# An antibody Fv against a DUF317 domain, swap by swap

The surface that concerns us lies on a DUF317 domain-containing protein, where several strands sit beside loops rich in glycine and charged residues. The binder covering it was an antibody Fv. All the structures were computed, as was every rise or fall in binding, and none of this was checked by experiment.

Here is the target: MTVAPPGPGFSTSVEALRLREWLLGPGQATLVMDQFSADEFHLVVDDRADVHVNSKDGSFYLGWFPSGRPGTDGEGWKIAVTGTAKVRGYQMSFDTETPADVVAAAVARVLETSRRV

And here is the starting design: VH: EVQLVESGGGLVQPGGSLRLSCAASGFKIRPASMNWVRQAPGKGLEWVGEIADFVSNSTTHYAESVKGRFTISRDDSKNSLYLQMNSLKTEDTAVYYCARDGPPYDYVPGYNLGFDPWGQGTTVTVSS VL: DIVMTQTPLSLSVTPGQPASISCKSSQSLLYSDGLNYLNWVLQKPGQSPQRLIYEVSKRASGVPDRFSGSGSGTDFTLKISRVEAEDVGVYYCMQSLRPATFGQGTKLEIK

Computed backbone of the complex, before any changes:
């Protein structure tokens, strides 16, 4: 049996508390990992079962740390893009609770920027 | 074989400058946090400073005793680490070692798991 | 800075006998990731330092199982179950939670 969600403007104390539902939970890391072809990337699983992805030219890094990156406060994902002599690279990170769907969107966008050349 | 080799040590007067090099072979330094450690004659080990891996934006940190006088840099394309020492003091007299802090894989950034390998050391003598 | 204090600073041991070295840190080395960032380094006479033990109790490659490490938080111990002549040198504890700091060293000699 399914219950339809209430429509906009419907006001009960329960429905008012449920005005928006966010995607929560870490989800499936395959949404991120499946973006990396073996033709262009190296994937390494280390002794802690953390996963490290590097582009073969060394310009891109992704780390997946299911239990948090050692030495951090729960860093679950790390993305780093190498700069040039004239322009600094950048990095970003997501905690272990960040949905893989969200991380996958960031990865897809970063990878798109490399393909314009 | 995995190896670090320091060079550039020598005799220098107080107030002088010296540049040390550390060349790595058998592995890539790019994913590793690289460190300088020194040992004064007859004394223990003293950490000098670090330069982080590329994932940590190659940020540097220094021991208070050398801050403002020493500069660490790295050239990942040459697989080399450098220590520029300025305004040298007699207290800087020591054997200088470079050391890797990171796992043994070329593609895995470091985790602060202690130093391995260590170089053979290069001697700096600061004396009038 | 995290201060590392070793005791004793010197040991003279008959071959085949056990040895034990204590290391205390001024702050806990247990981080929120569940790891203790404590290492042991050995410098044999005339040689460069070498990693002996990392993560408190994990032996580096090639280190015999007569070496064992234990402890948590601020109190750590290195034990050698049966000292051999090749074990002579200076033993340092080292924390790697923050910019590295070393204990004063413990010189191990054979008597």
């Amino acid at each position: 049996m399914t219950v339809a969600p209430p429509g906009p403007g419907f006001s009960t104390s329960v429905e008012a508390l449920r005005l928006r539902e966010w995607l929560l939970g870490p989800g499936q890391a395959t949404l991120v990992m499946d973006q990396f072809s073996a033709d262009e990337f190296h994937l390494v699983v280390d002794d802690r079962a953390d996963v490290h992805v590097n582009s073969k030219d060394g310009s891109f890094y992704l780390g997946w740390f299911p239990s948090g990156r050692p030495g951090t406060d729960g860093e679950g994902w790390k993305i780093a893009v190498t700069g040039t002599a004239k322009v600094r690279g950048y990095q970003m990170s997501f905690d272990t609770e960040t949905p893989a769907d969200v991380v996958a969107a960031a990865v897809a966008r970063v990878l798109e920027t490399s393909r314009r050349v | 074989e995995v190896q670090l080799v320091e060079s550039g040590g020598g005799l220098v007067q107080p107030g002088g400058s010296l540049r040390l090099s550390c060349a790595a072979s058998g592995f890539k330094i790019r994913p590793a946090s690289m460190n300088w450690v020194r040992q004064a004659p007859g004394k223990g080990l003293e950490w000098v400073g670090e330069i982080a891996d590329f994932v940590s934006n190659s940020t540097t940190h220094y021991a208070e005793s050398v801050k403002g006088r020493f500069t660490i840099s790295r050239d990942d394309s040459k697989n080399s680490l450098y220590l520029q020492m300025n305004s040298l003091k007699t207290e800087d007299t020591a054997v200088y070692y470079c050391a890797r802090d990171g796992p043994p894989y070329d593609y895995v950034p470091g985790y602060n798991l202690g130093f391995d390998p260590w170089g053979q050391g290069t001697t700096v003598t600061v004396s009038s | 800075d995290i201060v590392m204090t070793q005791t004793p600073l010197s040991l003279s041991v008959t071959p085949g006998q056990p040895a034990s070295i204590s290391c205390k840190s001024s702050q806990s080395l247990l981080y929120s990731d569940g790891l203790n960032y404590l290492n042991w380094v050995l410098q044999k006479p005339g040689q460069s330092p070498q990693r002996l033990i990392y993560e408190v109790s994990k032996r580096a490659s090639g280190v015999p199982d007569r070496f064992s490490g234990s402890g948590s938080g601020t109190d750590f111990t290195l034990k050698i179950s049966r000292v051999e002549a090749e074990d002579v040198g200076v033993y340092y504890c080292m924390q790697s939670l923050r910019p590295a700091t070393f204990g004063q060293g413990t010189k191990l000699e054979i008597k």

Binder residues carry H: for the heavy chain or L: for the light chain, while target residues have no prefix, so H42 is a target histidine. Numbering runs sequentially along each chain and follows no antibody scheme. Each candidate was made from, and compared with, the best design up to that point, which I will call the parent sequence.

## The heavy-chain loops and their light-chain neighbours

We begin with H:A52R and L:L35I, which together left the Fv a stronger binder in the prediction. The starting design could not be placed reliably on the target, but this candidate could. In CDR-L1, L:I35 lay against R48. In CDR-H2, H:R52 sat near R69, and two neighbouring positive charges hardly explain a gain. We cannot credit either swap alone, and both were carried forward.

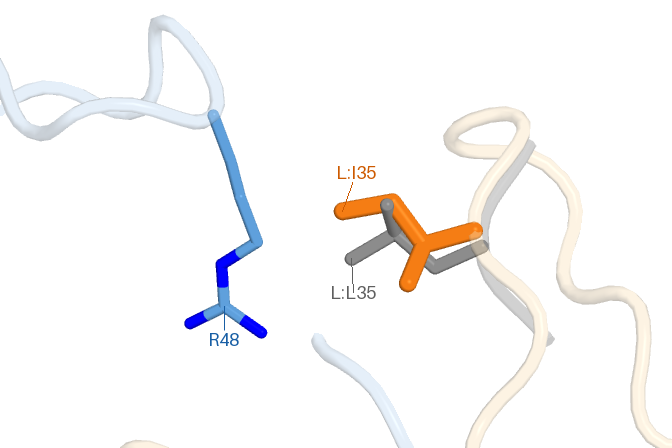
L:L35I beside R48, with the old binder laid onto the new pose and, as in every close-up, the old side chain gray, the new one orange and target residues blue. Each close-up shows one of several predicted models, with close polar atoms joined by dashes; a bond that most other predictions lack is treated as absent in the text.

For H:Y107A, in CDR-H3, the predicted change in binding was a large decrease. The tyrosine had rested on the strand residues H42 and N54, with a hydrogen bond to the first and a backbone hydrogen bond to the second. Alanine offered only a methyl group in place of the ring, and no convincing complex emerged. That suggested the ring was an anchor.

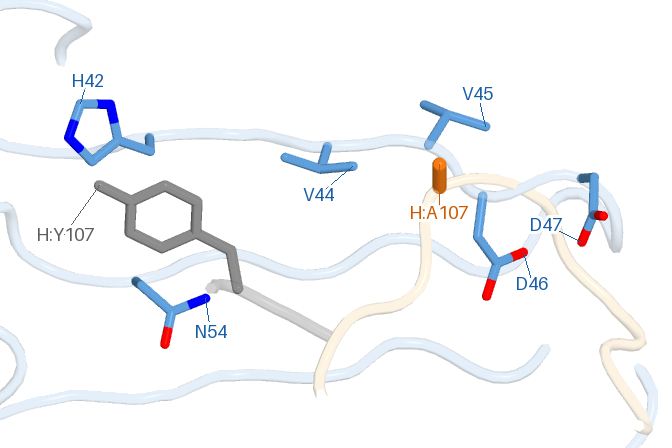
H:Y107A laid onto the earlier design's pose, near H42, V44 and N54.

When H:V55L was introduced into CDR-H2, the modelled complex was weaker. Valine had nestled against Y61 and K78, whereas the leucine candidate had no dependable placement. Both side chains are hydrophobic, but leucine branches one carbon farther from the backbone, so shape may have been the difficulty.

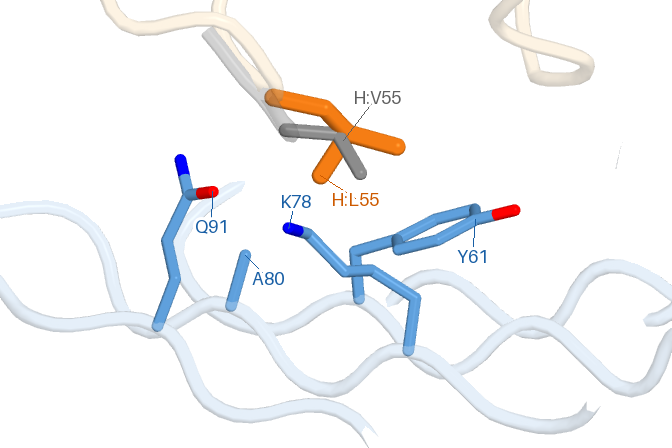
H:V55L among Y61, K78, A80 and Q91.

With H:S56G and L:R98F together, predicted affinity fell sharply. The serine had hydrogen-bonded to R69, and the CDR-L3 arginine to the backbone of G71. Neither glycine nor phenylalanine has a side chain able to replace those bonds, and the binding geometry became uncertain. Either loss, or both, could have been responsible.

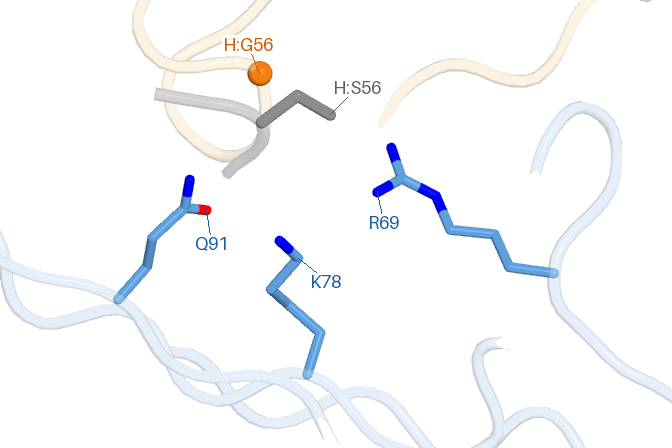
H:S56G with R69, K78 and Q91.

The binder with H:V55I was predicted to outbind the parent sequence. Isoleucine kept the contacts with Y61 and K78, reached R69 and added a backbone hydrogen bond to K78. Next door, H:F54 settled against Y61. Notice that isoleucine has the same atoms as leucine but branches close to the backbone, as valine does. It probably added reach while preserving a shape that fitted, and the swap was kept.

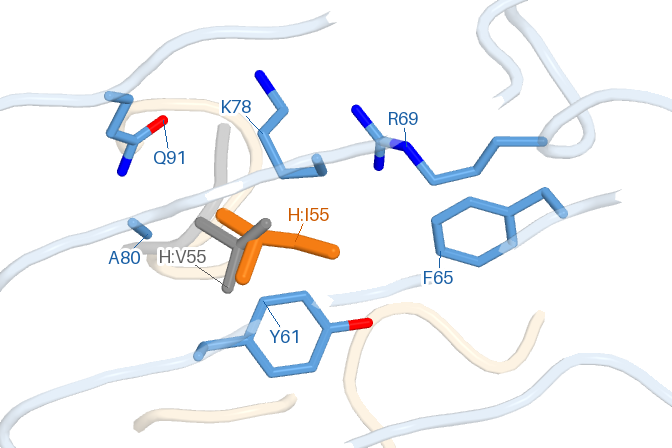
H:V55I surrounded by Y61, R69, K78 and A80.

## CDR-L1 and the aromatic side chains

Over in CDR-L1, L:D33Q with L:I35Y left a much weaker binder, by the calculation. The aspartate had only grazed R48, S67 and P70. Glutamine now leaned on S67, and tyrosine maintained the contact with R48, so locally little looked amiss. But L:Y31 lost G68, L:S32 lost its hydrogen bond to the S67 backbone, and L:Y37 lost P70. The larger side chains may have unseated their neighbours.

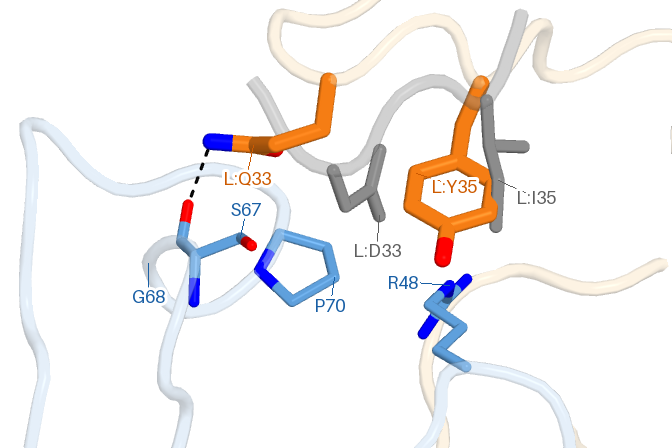
L:D33Q and L:I35Y facing R48, S67, G68 and P70.

For H:Y111V, in CDR-H3, the computed effect on binding was a steep decrease. The tyrosine residue had made a backbone hydrogen bond to R48, and with valine no trustworthy arrangement was found. That bond alone does not readily explain so large an effect. Perhaps the ring helped to hold the loop in shape.

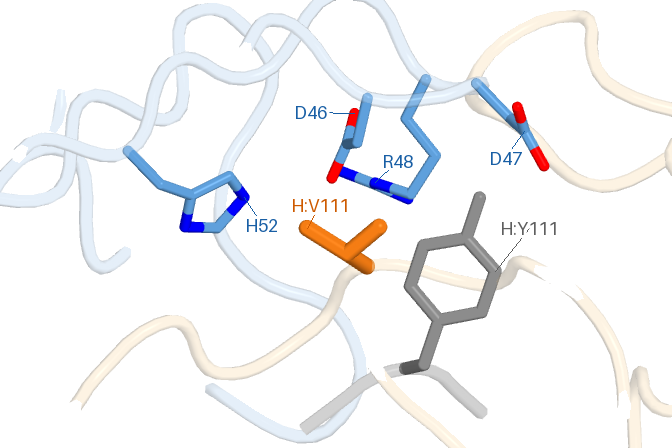
H:Y111V near D46, D47, R48 and H52.

When H:F54I went into CDR-H2, the predicted complex was far weaker. Phenylalanine had lain against Y61, with a backbone hydrogen bond to Q91, while isoleucine merely brushed T82. The binder shifted and picked up some contacts, including H:I55 with A80 and Q91. However, it gave up the hydrogen bonds from H:I55 to K78, H:S56 to R69 and H:N57 to Q91. The flat ring apparently helped position the whole loop.

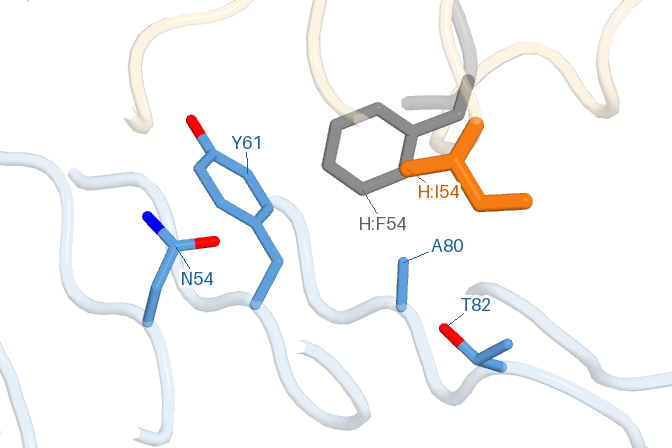
H:F54I with N54, Y61, A80 and T82.

The L:Y37N candidate's computed affinity dropped a long way. This CDR-L1 tyrosine had spanned R48 and P70, and the shorter asparagine made no lasting contact with the target. Once again L:Y31 came away from G68, and L:S32 from the S67 backbone, which suggested that the contacts along this loop depended on one another.

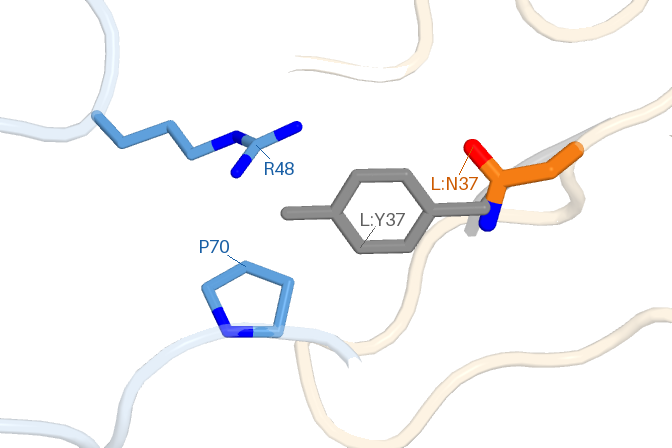
L:Y37N opposite R48 and P70.

The binder with H:Y107I was predicted to underperform the parent sequence. Isoleucine still touched V44 and N54 and kept the backbone hydrogen bond to N54, but both the packing and the hydrogen bond with H42 disappeared. Unlike the alanine candidate, it held a defined position, so an aliphatic side chain seemed able to do part of the ring's job.

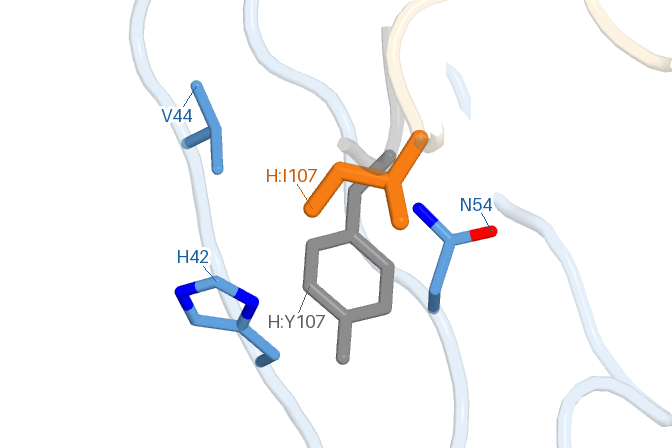
H:Y107I against H42, V44 and N54.

Pairing H:V108I with L:Y31R left the Fv a far weaker binder in the model. In CDR-H3, isoleucine retained V44 and H52 and added D46. The change in CDR-L1 was more drastic. Tyrosine had stretched along G68, R69 and P70, hydrogen-bonding to the backbones of R69 and T72, whereas arginine met G71 and formed a salt bridge with D73.

Elsewhere, H:Y111 gained a hydrogen bond to D46, but H:Y105 lost its bond to D47, L:S32 its bond to S67, and L:I35 its contact with R48. I suspect the missing tyrosine, although the two swaps were not separated. Either way, a new salt bridge was not enough.

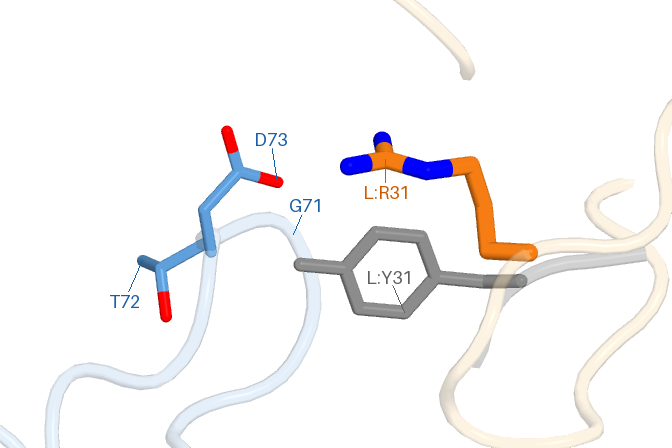
L:Y31R near G71, T72 and D73, with the old binder laid onto the new pose.

## CDR-H2 and CDR-H3 along the strands

For H:S56D, the predicted change in binding was an increase. Serine's hydrogen bond to R69 gave way to salt bridges with both R69 and K78, and a negative charge between two positive groups is a plausible reason for the gain. In addition, H:I55 reached A80, H:Y105 met D46, and L:Y31 gained a hydrogen bond to T72. There were apparent costs: the aspartate lay near the similarly charged E75, and H:F54 and H:N57 lost their hydrogen bonds to Q91. This candidate became the parent sequence.

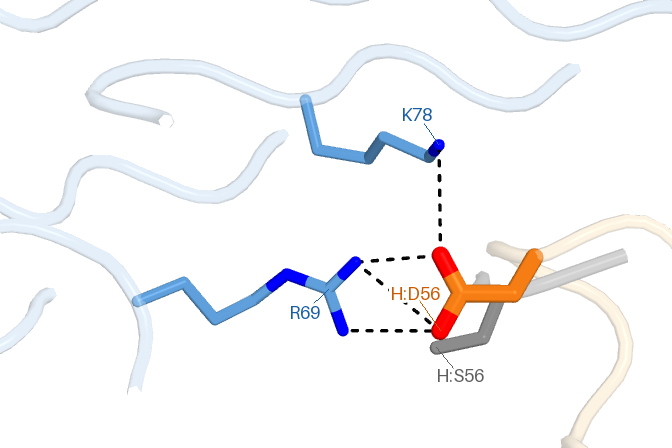
H:S56D with R69 and K78.

When H:Y105F and H:Y107W were introduced together, the modelled complex was tighter. H:Y105 had touched D46 and hydrogen-bonded to D47, but phenylalanine there had no persistent partner. Tryptophan, by contrast, spread beyond the H42 and N54 contacts of H:Y107 to cover V44, H52, V53 and Y61, though without the backbone hydrogen bond to N54. H:R52 also no longer sat close to the positive R69. The broad indole ring is the tempting explanation, but neither swap was tried alone. Both were carried forward.

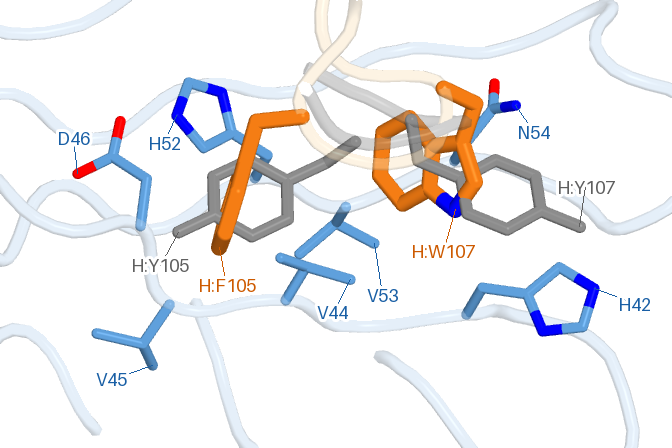
H:Y107W and H:Y105F with H42, V44, D46, H52, V53 and N54.

## The target's long loop and the surface around Y61

With L:Y31N and L:S32G, expected affinity decreased greatly. The tyrosine's packing and hydrogen bonds between G68 and T72 dwindled to asparagine's faint contact with G68 and P70. Glycine only skimmed S67, where serine had bonded to the backbone. L:Y37 picked up R48, while H:R52 again approached R69. The smaller pair probably could not hold this stretch of the target.

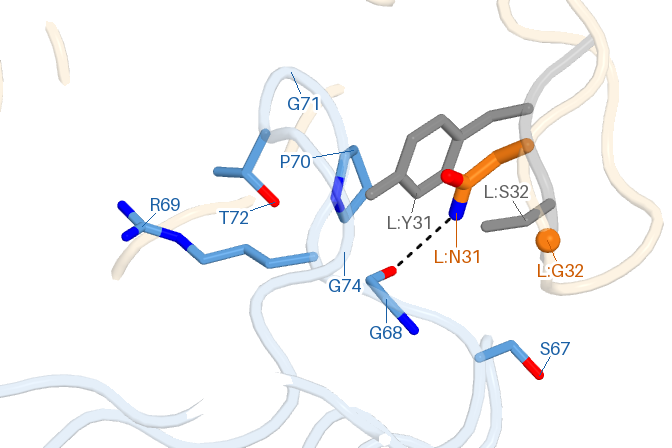
L:Y31N and L:S32G along the target loop from S67 to T72, with G74.

The binder with H:D56E and L:D33E fell far short of the parent sequence in predicted binding. Each swap preserved the charge and added just one methylene group. H:E56 kept the salt bridge with R69 but lost the one with K78, and remained near E75. L:E33 settled on R48, which aspartate had scarcely reached, while L:Y31 lost its hold on G68 and R69. Length evidently mattered, though we cannot say at which position.

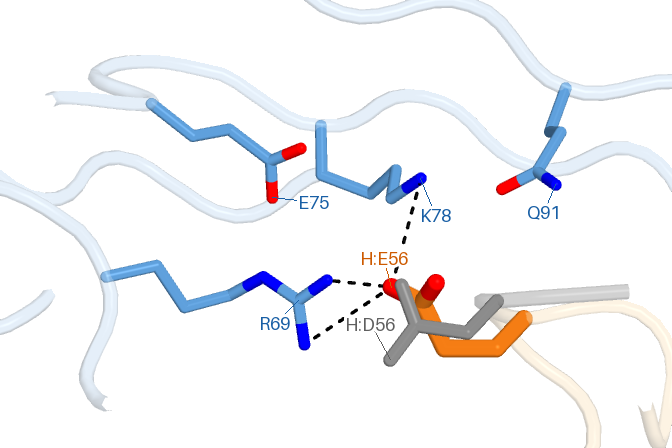
H:D56E among R69, E75, K78 and Q91.

H:P109A left the Fv a much weaker binder, according to the prediction. The proline had pressed against Y61, and the alanine candidate could not be positioned with any certainty. Because proline also restricts the backbone, the swap may have both removed a contact and loosened the part of CDR-H3 that carried H:W107.

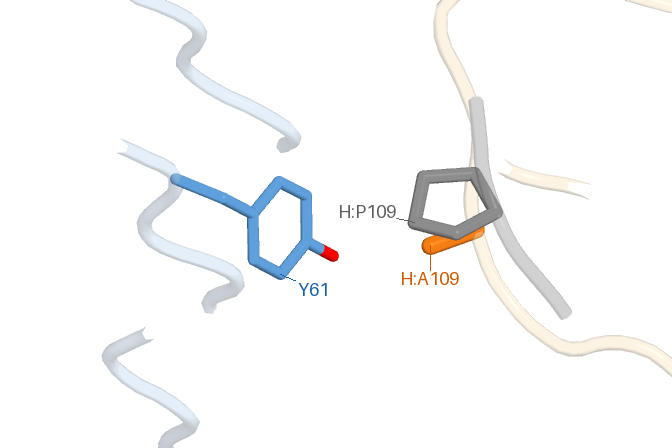
H:P109A next to Y61.

For L:D33E with L:Y37V, the computed change in binding was a large decrease. Glutamate only glanced off S67, and valine had no stable contact to replace the tyrosine's with P70. In the heavy chain, H:R30 lost its hydrogen bond to the G58 backbone and H:I55 left A80, although H:F54 regained its bond to Q91 and H:D56 was no longer near E75. The earlier L:Y37N result pointed toward the lost ring, but the glutamate may have contributed too.

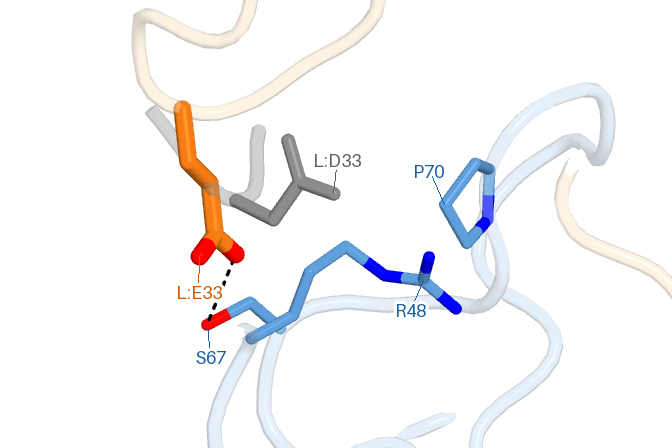
L:D33E near R48, S67 and P70.

## The whole interface

The best design overall was the candidate that introduced H:Y105F and H:Y107W, having inherited H:A52R, H:V55I, H:S56D and L:L35I. It was predicted to bind far better than the start, and its interface was modelled with confidence.

Here is its sequence: VH: EVQLVESGGGLVQPGGSLRLSCAASGFKIRPASMNWVRQAPGKGLEWVGEIRDFIDNSTTHYAESVKGRFTISRDDSKNSLYLQMNSLKTEDTAVYYCARDGPPFDWVPGYNLGFDPWGQGTTVTVSS VL: DIVMTQTPLSLSVTPGQPASISCKSSQSLLYSDGINYLNWVLQKPGQSPQRLIYEVSKRASGVPDRFSGSGSGTDFTLKISRVEAEDVGVYYCMQSLRPATFGQGTKLEIK

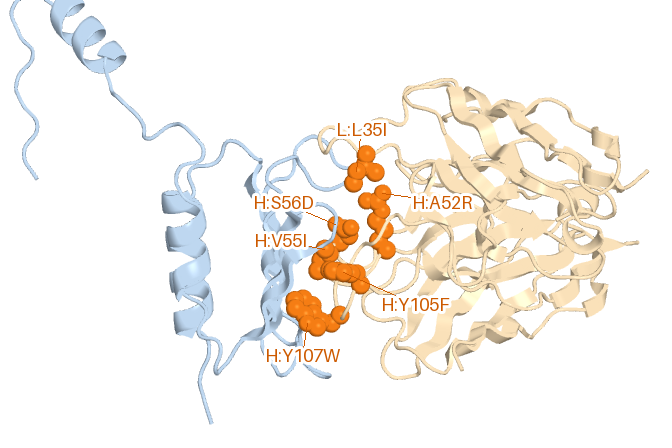
The whole final complex, with the target pale blue, the binder pale orange and the side chains that differ from the start shown as orange spheres.

So what did this target want from a binder? On the strands, the predictions favored broad rings and closely fitting hydrophobic side chains. That meant a large aromatic at H:107, best as tryptophan alongside H:F105, with H:V108 against V44 and H52. Around Y61, they favored phenylalanine at H:54, isoleucine at H:55 and proline at H:109. Between R69 and K78, they preferred a short acidic side chain, aspartate, at H:56.

On the target's loops, the predictions favored keeping tyrosines at L:31 and L:37, with L:I35 against R48. The best design also offered hydrogen bonds to the target's backbone from L:Y31, L:S32, L:R98 and H:R30.

They argued against trading the rings at H:54, H:107, H:111 or L:37 for smaller, nonaromatic side chains, against leucine at H:55, and against crowding CDR-L1. Above all, they warned against judging a swap by one new contact, since several candidates that gained one also lost their neighbours' hold on the target.